Antibody variants against a Streptomyces Immunity 7 family protein

The target is an Immunity 7 family protein from an unclassified Streptomyces, possibly just one domain of it. The site spans helices and neighbouring loops, and the binder is an antibody Fv.

Target sequence: MYEFHGWFGISEDPYEDDAQSLRSGVEELRARIGTVQWSSSCKVVLDVFNGLPVVTAAGQTNHKGYEAEQLDELVAYIARRFPGSWGLLHDRSDEGDLPNADNAFRVRVMRRGGESRSASIPSSRRAIR

Starting design: VH: DVQLQESGPGLVKPSQSLSLTCTVTGYSLTRKSFGNWIRQFPGNKLEWMGYIRSGGSTRYNPSLKSRISITRDTSKNQFFLQLNSVTTEDTATYYCAIEVGPNGYWGQGTLVTVSA VL: DIVLTQSPTIMSVSPGEKVTLTCSASSSVSKWLLYWYQQKPGSSPKVWIYSASTLTSGVPARFSGSGSGTSYSLTISSMEAEDAASYFCLQISSYPDTFGGGTKLELK

This is the structural model for those sequences.
């Protein structure tokens, strides 16, 4: 089982966005997300909230595979092309292939300047039921 | 019509500094962009040297980090390369390029020869 | 550093033949941040394909790009004389940005 949830506020510059450039970049990003064949159990979309473009991501798949790869590619793309962006992505695999794999969420943090980092948070998903 | 033009000395002596200017027309460097320097060695190998972003922050190839500086003058719509302590191995064609979305606009390149 | 390996270094093909150029990465790169450049003698490189598979405006439809992870390719469905050039892949997925060594594509 692989699951993920998170969001990124989209900005092209750590200091100030050019509105026309950002609109064009957001449409390109939306189109790229749309080219990915996301599982029906996943939702990865770009929406606008109170004028802020935001990528939201949530989903669950039987195995870590295609979606995890596409999320890695998406995070790398946002970090490089939208270096003013910020946000979080949490993911977890029960297959033991993430850092601290024993029921821990990996937390990937995007900071202004185009860098992303990983951390782990303990998970209790099994305890919900 | 975005155009870039490299300018600077074509001949530099070893141990001196190489200084190049990229003049940009048709696109303001105050707008979202990455101003890059790339060089192409004899034998056609390409090396990314570094960039300066529209906000003024820089990132350099680690192989050059102690020797390279990239700066800009937005009032002249120019950005600059300085490479210190050159050797004959720095002989190359130097390109400036700006990255705007998916598009890369490159200058014509300028050959810099490092020779005693 | 991610090393991009392009082979062969030189490829000679007849007009009308299908051409496939390869780019192998030493570790995984995002396909969104994988580029192909075309360079003709005496000219600067030009972005030919971006995001691994999207053709730059004005690039003939006989060109295509594909791949993911560590393996990428550029294909020409039918070689034409104007396609003779050097082709370079570039990754900007992982710092520092790196180019492949290039493949010189020759007619004949």
């Amino acid at each position: 089982m692989y699951e993920f949830h998170g969001w990124f506020g989209i900005s092209e510059d750590p200091y100030e966005d050019d509105a026309q450039s950002l609109r064009s970049g957001v449409e390109e990003l939306r189109a790229r997300i749309g080219t990915v064949q996301w599982s029906s159990s996943c939702k990865v979309v770009l929406d606008v909230f109170n004028g802020l473009p935001v990528v939201t991501a949530a989903g669950q798949t039987n195995h870590k595979g295609y979606e995890a790869e596409q999320l890695d590619e998406l995070v790398a793309y946002i970090a490089r092309r939208f270096p003013g962006s910020w946000g979080l992505l949490h993911d977890r695999s029960d297959e033991g292939d993430l850092p601290n794999a024993d029921n821990a969420f990996r937390v990937r943090v995007m900071r202004r300047g185009g860098e992303s980092r990983s951390a782990s948070i303990p998970s209790s998903r099994r305890a919900i039921r | 019509d975005v155009q870039l033009q490299e300018s600077g000395p074509g001949l530099v002596k070893p141990s001196q500094s190489l200084s190049l200017t990229c003049t940009v027309t048709g696109y303001s460097l105050t707008r979202k962009s990455f101003g890059n320097w790339i060089r192409q060695f004899p034998g056609n190998k390409l090396e990314w040297m570094g960039y300066i972003r529209s906000g003024g922050s820089t990132r350099y190839n680690p192989s050059l980090k102690s020797r390279i500086s990239i700066t800009r003058d937005t009032s002249k719509n120019q950005f600059f390369l300085q490479l210190n302590s050159v050797t004959t191995e720095d002989t190359a064609t130097y390109y400036c390029a700006i990255e705007v979305g998916p598009n890369g606009y490159w200058g014509q390149g300028t050959l810099v020869t490092v020779s005693a | 550093d991610i090393v991009l390996t392009q082979s062969p270094t030189i490829m000679s093909v007849s007009p009308g033949e299908k051409v496939t150029l390869t780019c192998s990465a030493s570790s995984s790169v995002s396909k969104w941040l994988l580029y192909w450049y075309q360079q003709k003698p005496g000219s600067s490189p030009k972005v030919w394909i971006y995001s691994a598979s999207t053709l730059t405006s004005g690039v003939p439809a006989r060109f295509s790009g594909s791949g993911s992870g560590t393996s990428y390719s550029l294909t020409i469905s039918s070689m034409e004389a104007e396609d003779a050039a050097s082709y370079f892949c570039l990754q900007i997925s992982s710092y520092p940005d790196t180019f492949g060594g290039g493949t010189k594509l020759e007619l004949k």

Every structure and outcome here is computed, and none is measured. Numbering is sequential along each chain. Binder residues are marked VH or VL, and unmarked residues are the target's. At the start, the VL loops lie against the helical stretch from E73 to R81, while VH E99 and VL D97 pair with its arginines.

The binder with VL L33A and VL I92K should bind far less avidly than the starting design. VL L33 in CDR-L1 rests against A76, Y77 and R80, and VL I92 in CDR-L3 lies along R80 and hydrogen bonds to it through the backbone. The variant has no reliable pose. Lost packing and a positive charge beside R80 are both plausible causes.

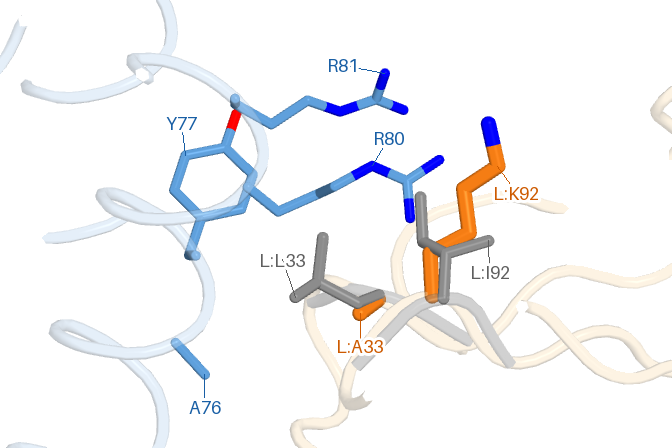
VL L33A and VL I92K laid onto the earlier pose near A76, Y77, R80 and R81, with old side chains gray, new ones orange and target residues blue. Throughout, dashed lines are the polar contacts of just the one model drawn; a bond that most other predictions lack is treated as absent in the text.

From what the model says, VL W32N likely diminishes binding severely. This CDR-L1 tryptophan covers R32, V36 and Y77, and with asparagine the binder finds no dependable placement. A small amide probably cannot replace so broad a nonpolar surface.

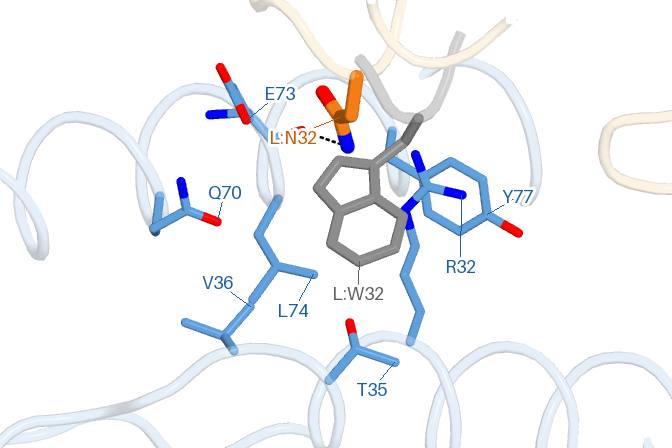
VL W32N with target residues including R32, V36 and Y77.

Should the binder carry VH S54K, its predicted affinity rises. The CDR-H2 serine only grazes D13, and lysine brushes both D13 and E16. These contacts are faint, but a long, positive side chain plausibly suits this acidic loop. The variant becomes the working design.

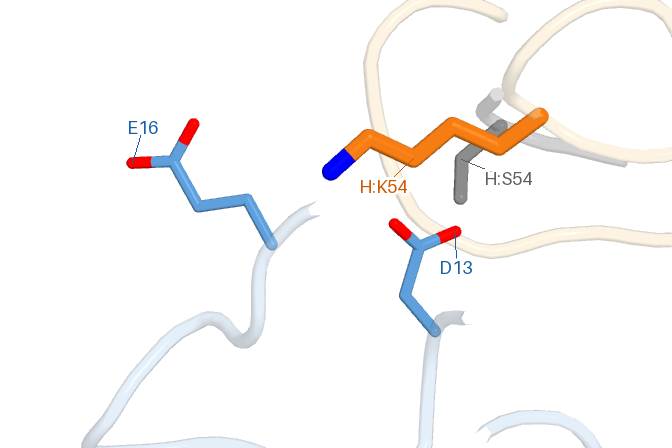
VH S54K beside target D13 and E16.

Relative to the working design, VH P102E with VL K31R makes a better predicted binder. In CDR-H3, proline hardly reaches R81, whereas glutamate forms salt bridges with R32 and R81, though it sits near the like-charged E28. In CDR-L1, arginine keeps the lysine's salt bridge to E73, lies against that residue and hydrogen bonds to Q70. Either replacement could account for the gain, and both are kept.

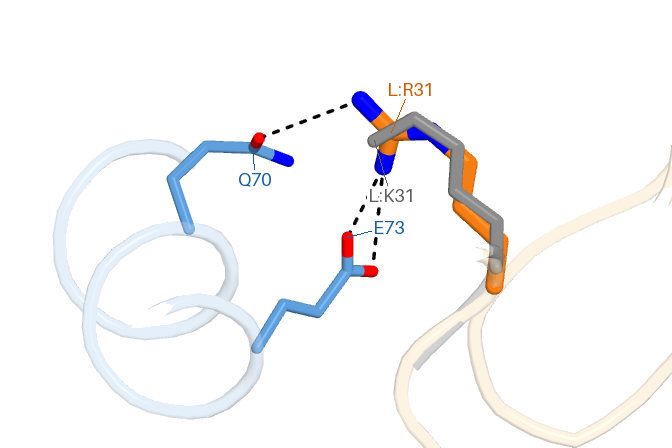
VL K31R beside target Q70 and E73.

For VL Y35E, the computed verdict is essentially unchanged binding. The CDR-L1 tyrosine's hydrogen bond to R81 becomes a salt bridge, and hydrogen bonds appear from VH E102 to Y77 and from the VL I92 backbone to R80. R81 already has two acidic partners, so a third may add little. Tyrosine stays.

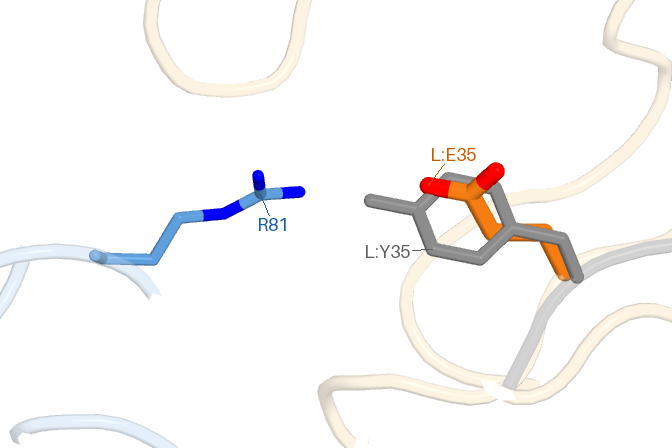
VL Y35E beside target R81.

According to the prediction, VL W32E with VL S51E makes the binder much worse at holding the target. In the working design, the tryptophan sits against R32, L74 and Y77, and the CDR-L2 serine hydrogen bonds to R32. No convincing complex emerges with the glutamates, despite that nearby positive charge. Losing the ring may be enough, as with asparagine, so VL S51E cannot be judged separately.

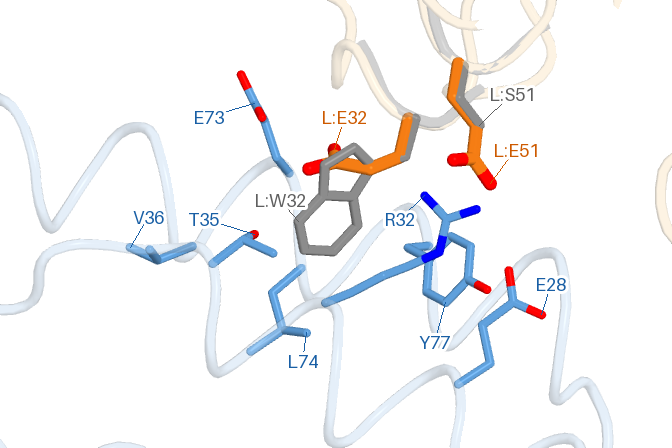
VL W32E and VL S51E laid onto the earlier pose, with target residues including R32, L74 and Y77.

The binder with VH F34R should bind more avidly than the working design. The CDR-H1 phenylalanine scarcely meets R80, while arginine lies against it and hydrogen bonds to its backbone. Elsewhere, VH K32 and VH R53 gain hydrogen bonds to the backbones of R81 and G113, and VH R59 meets E115. The closer fit apparently outweighs repulsion from R80 and R81, and the replacement is carried forward.

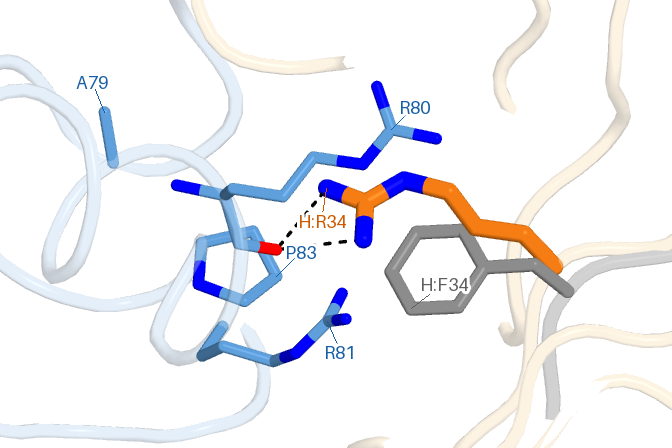
VH F34R with target A79, R80, R81 and P83.

The model says VH K54R with VL S51F likely diminishes binding. By now VH K54 forms a salt bridge with D13 and a hydrogen bond to the E16 backbone, and arginine keeps both. Phenylalanine trades the serine's hydrogen bond to R32 for packing. VL W32 gains a hydrogen bond to E73, but VH R53 loses its bond to G113 and VH R59 its packing on E115. The contacts point toward VL S51F without isolating it, and neither replacement is kept.

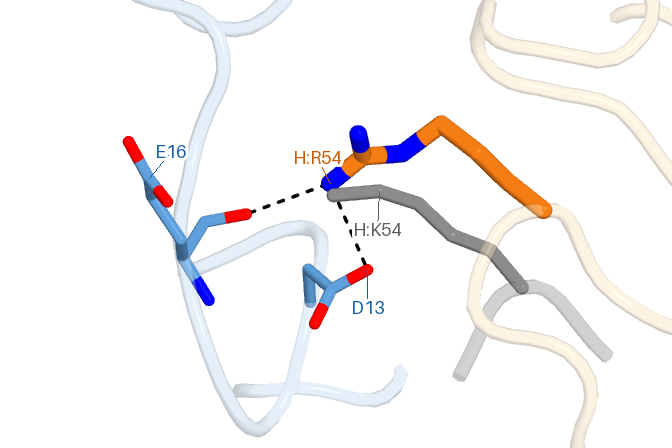
VH K54R beside target D13 and E16.

Should the binder carry VL I92L, its predicted affinity holds about steady. Both side chains lie against R80, which seems to accept either branched aliphatic shape. Isoleucine stays.

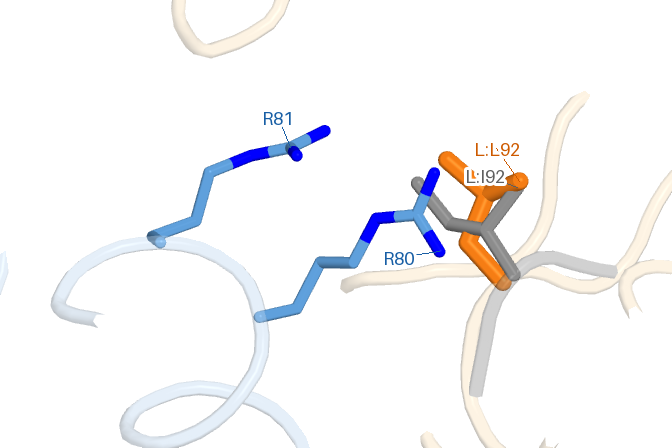
VL I92L beside target R80 and R81.

Relative to the working design, VH R34W gives a roughly equivalent binder in the model. Tryptophan gives up the hydrogen bond to the R80 backbone but removes the like charge and spreads over R80, R81 and P83. The VH R53 bond to G113, the VH R59 salt bridge to E115 and the VL W32 packing on E73 are lost. Arginine and tryptophan both engage R80 more than phenylalanine does, suggesting that reach matters more than charge here. Arginine remains.

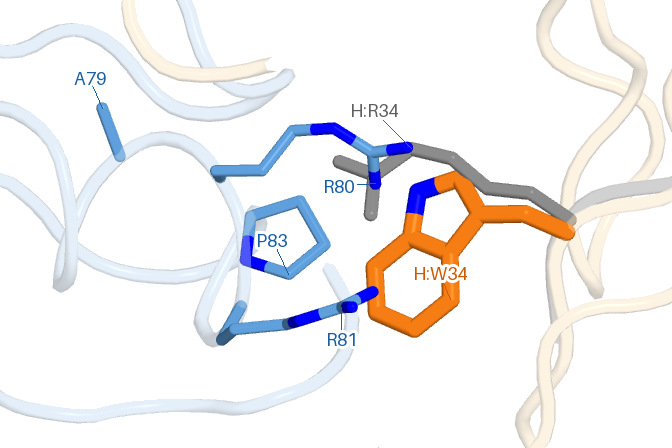
VH R34W with target A79, R80, R81 and P83.

For VH R31K, the predicted verdict is about the same binding. Neither residue at this CDR-H1 position makes a lasting contact with the target, which probably explains the tolerance, although VH K32 loses its hydrogen bond to the R81 backbone. The replacement is not adopted.

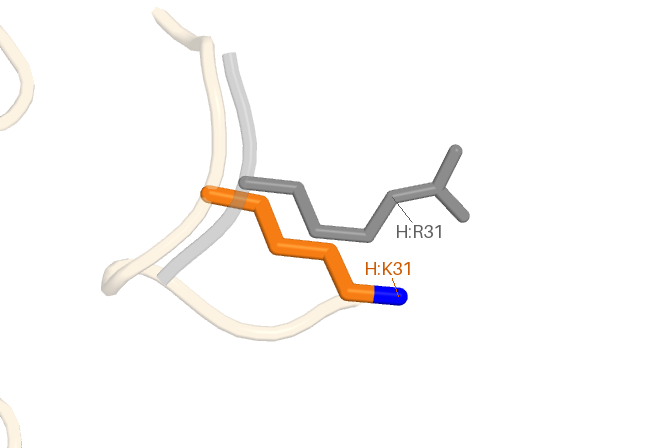
VH R31K, with no target residue near enough to draw.

According to the prediction, VL L33E makes the binder far worse at holding the target. Leucine fits against A76, Y77 and R80, and glutamate leaves no trustworthy pose. Together with the earlier alanine variant, this suggests a need for nonpolar bulk that a possible charge pair with R80 cannot replace.

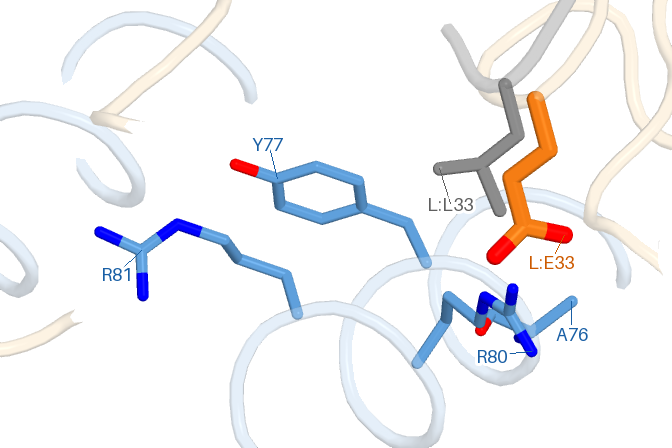
VL L33E with target A76, Y77, R80 and R81.

The binder with VL S30F should bind far less avidly than the working design. The CDR-L1 serine sits against E73 and hydrogen bonds to its backbone. Phenylalanine loses that bond and spreads over D72, E73 and A76, while the VL W32 backbone gains a bond to E73. Across the interface, VH K54 loses its salt bridge to D13 and VH R59 lets go of E115. The bulky ring may shift the whole Fv, and serine stays.

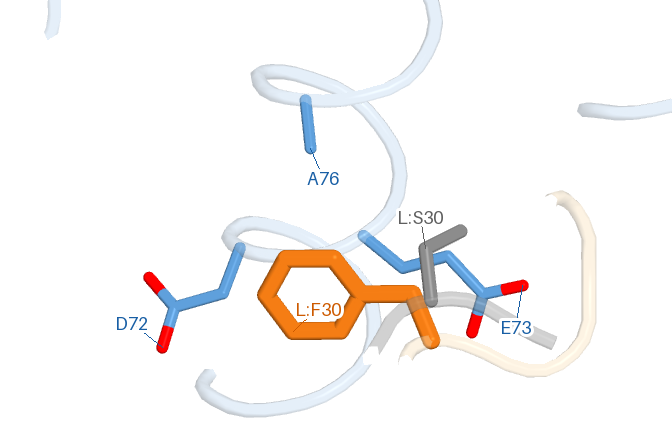
VL S30F with target D72, E73 and A76.

From what the model says, VH K32R with VL I92Y likely weakens binding. In CDR-H1, arginine keeps the lysine's packing and salt bridge with E12, but hydrogen bonds to S21 instead of the R81 backbone. Tyrosine lies against R80, as isoleucine does. The contacts do not clearly explain the drop, since the R81 bond also disappears with VH R31K at no evident cost. Neither replacement is kept.

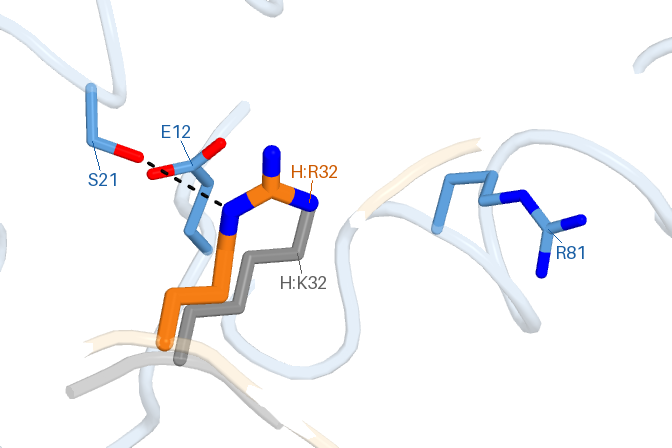
VH K32R with target E12, S21 and R81.

The best design overall carries VH F34R, VH S54K, VH P102E and VL K31R. It is predicted to bind far better than the start, with moderate confidence in the modelled interface.

Final design: VH: DVQLQESGPGLVKPSQSLSLTCTVTGYSLTRKSRGNWIRQFPGNKLEWMGYIRKGGSTRYNPSLKSRISITRDTSKNQFFLQLNSVTTEDTATYYCAIEVGENGYWGQGTLVTVSA VL: DIVLTQSPTIMSVSPGEKVTLTCSASSSVSRWLLYWYQQKPGSSPKVWIYSASTLTSGVPARFSGSGSGTSYSLTISSMEAEDAASYFCLQISSYPDTFGGGTKLELK

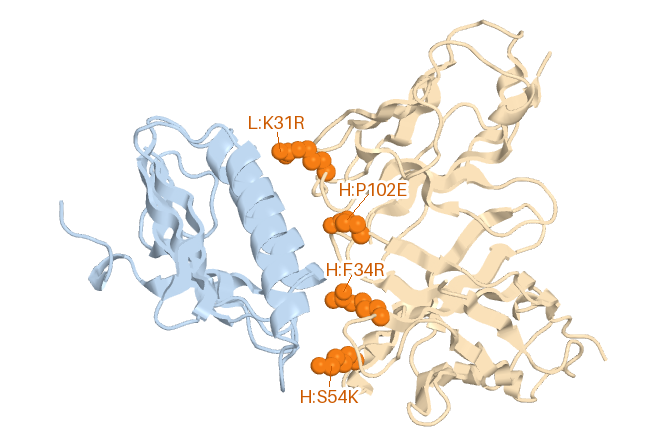
The whole final complex, with the target pale blue, the binder pale orange and side chains that differ from the start as orange spheres.

The predictions favor a nonpolar centre surrounded by matched charges. VL W32 and VL L33 carry that centre, with a large aromatic and an aliphatic side chain covering the surface around Y77. Acidic VH E99, VH E102 and VL D97 meet R32, R80 and R81, while basic VH K32, VH K54, VH R59 and VL R31 meet E12, D13, E115 and E73, respectively. Beside R80, the favored choices are arginine or tryptophan at VH 34 and isoleucine or leucine at VL 92. Either tyrosine or glutamate at VL 35 can partner R81.

The predictions argue against shrinking VL 32 or VL 33, making either acidic, or putting a bulky ring in place of the VL 30 serine. Less firmly, because their replacements come only in pairs, they favor keeping serine at VL 51 and lysine at VH 32.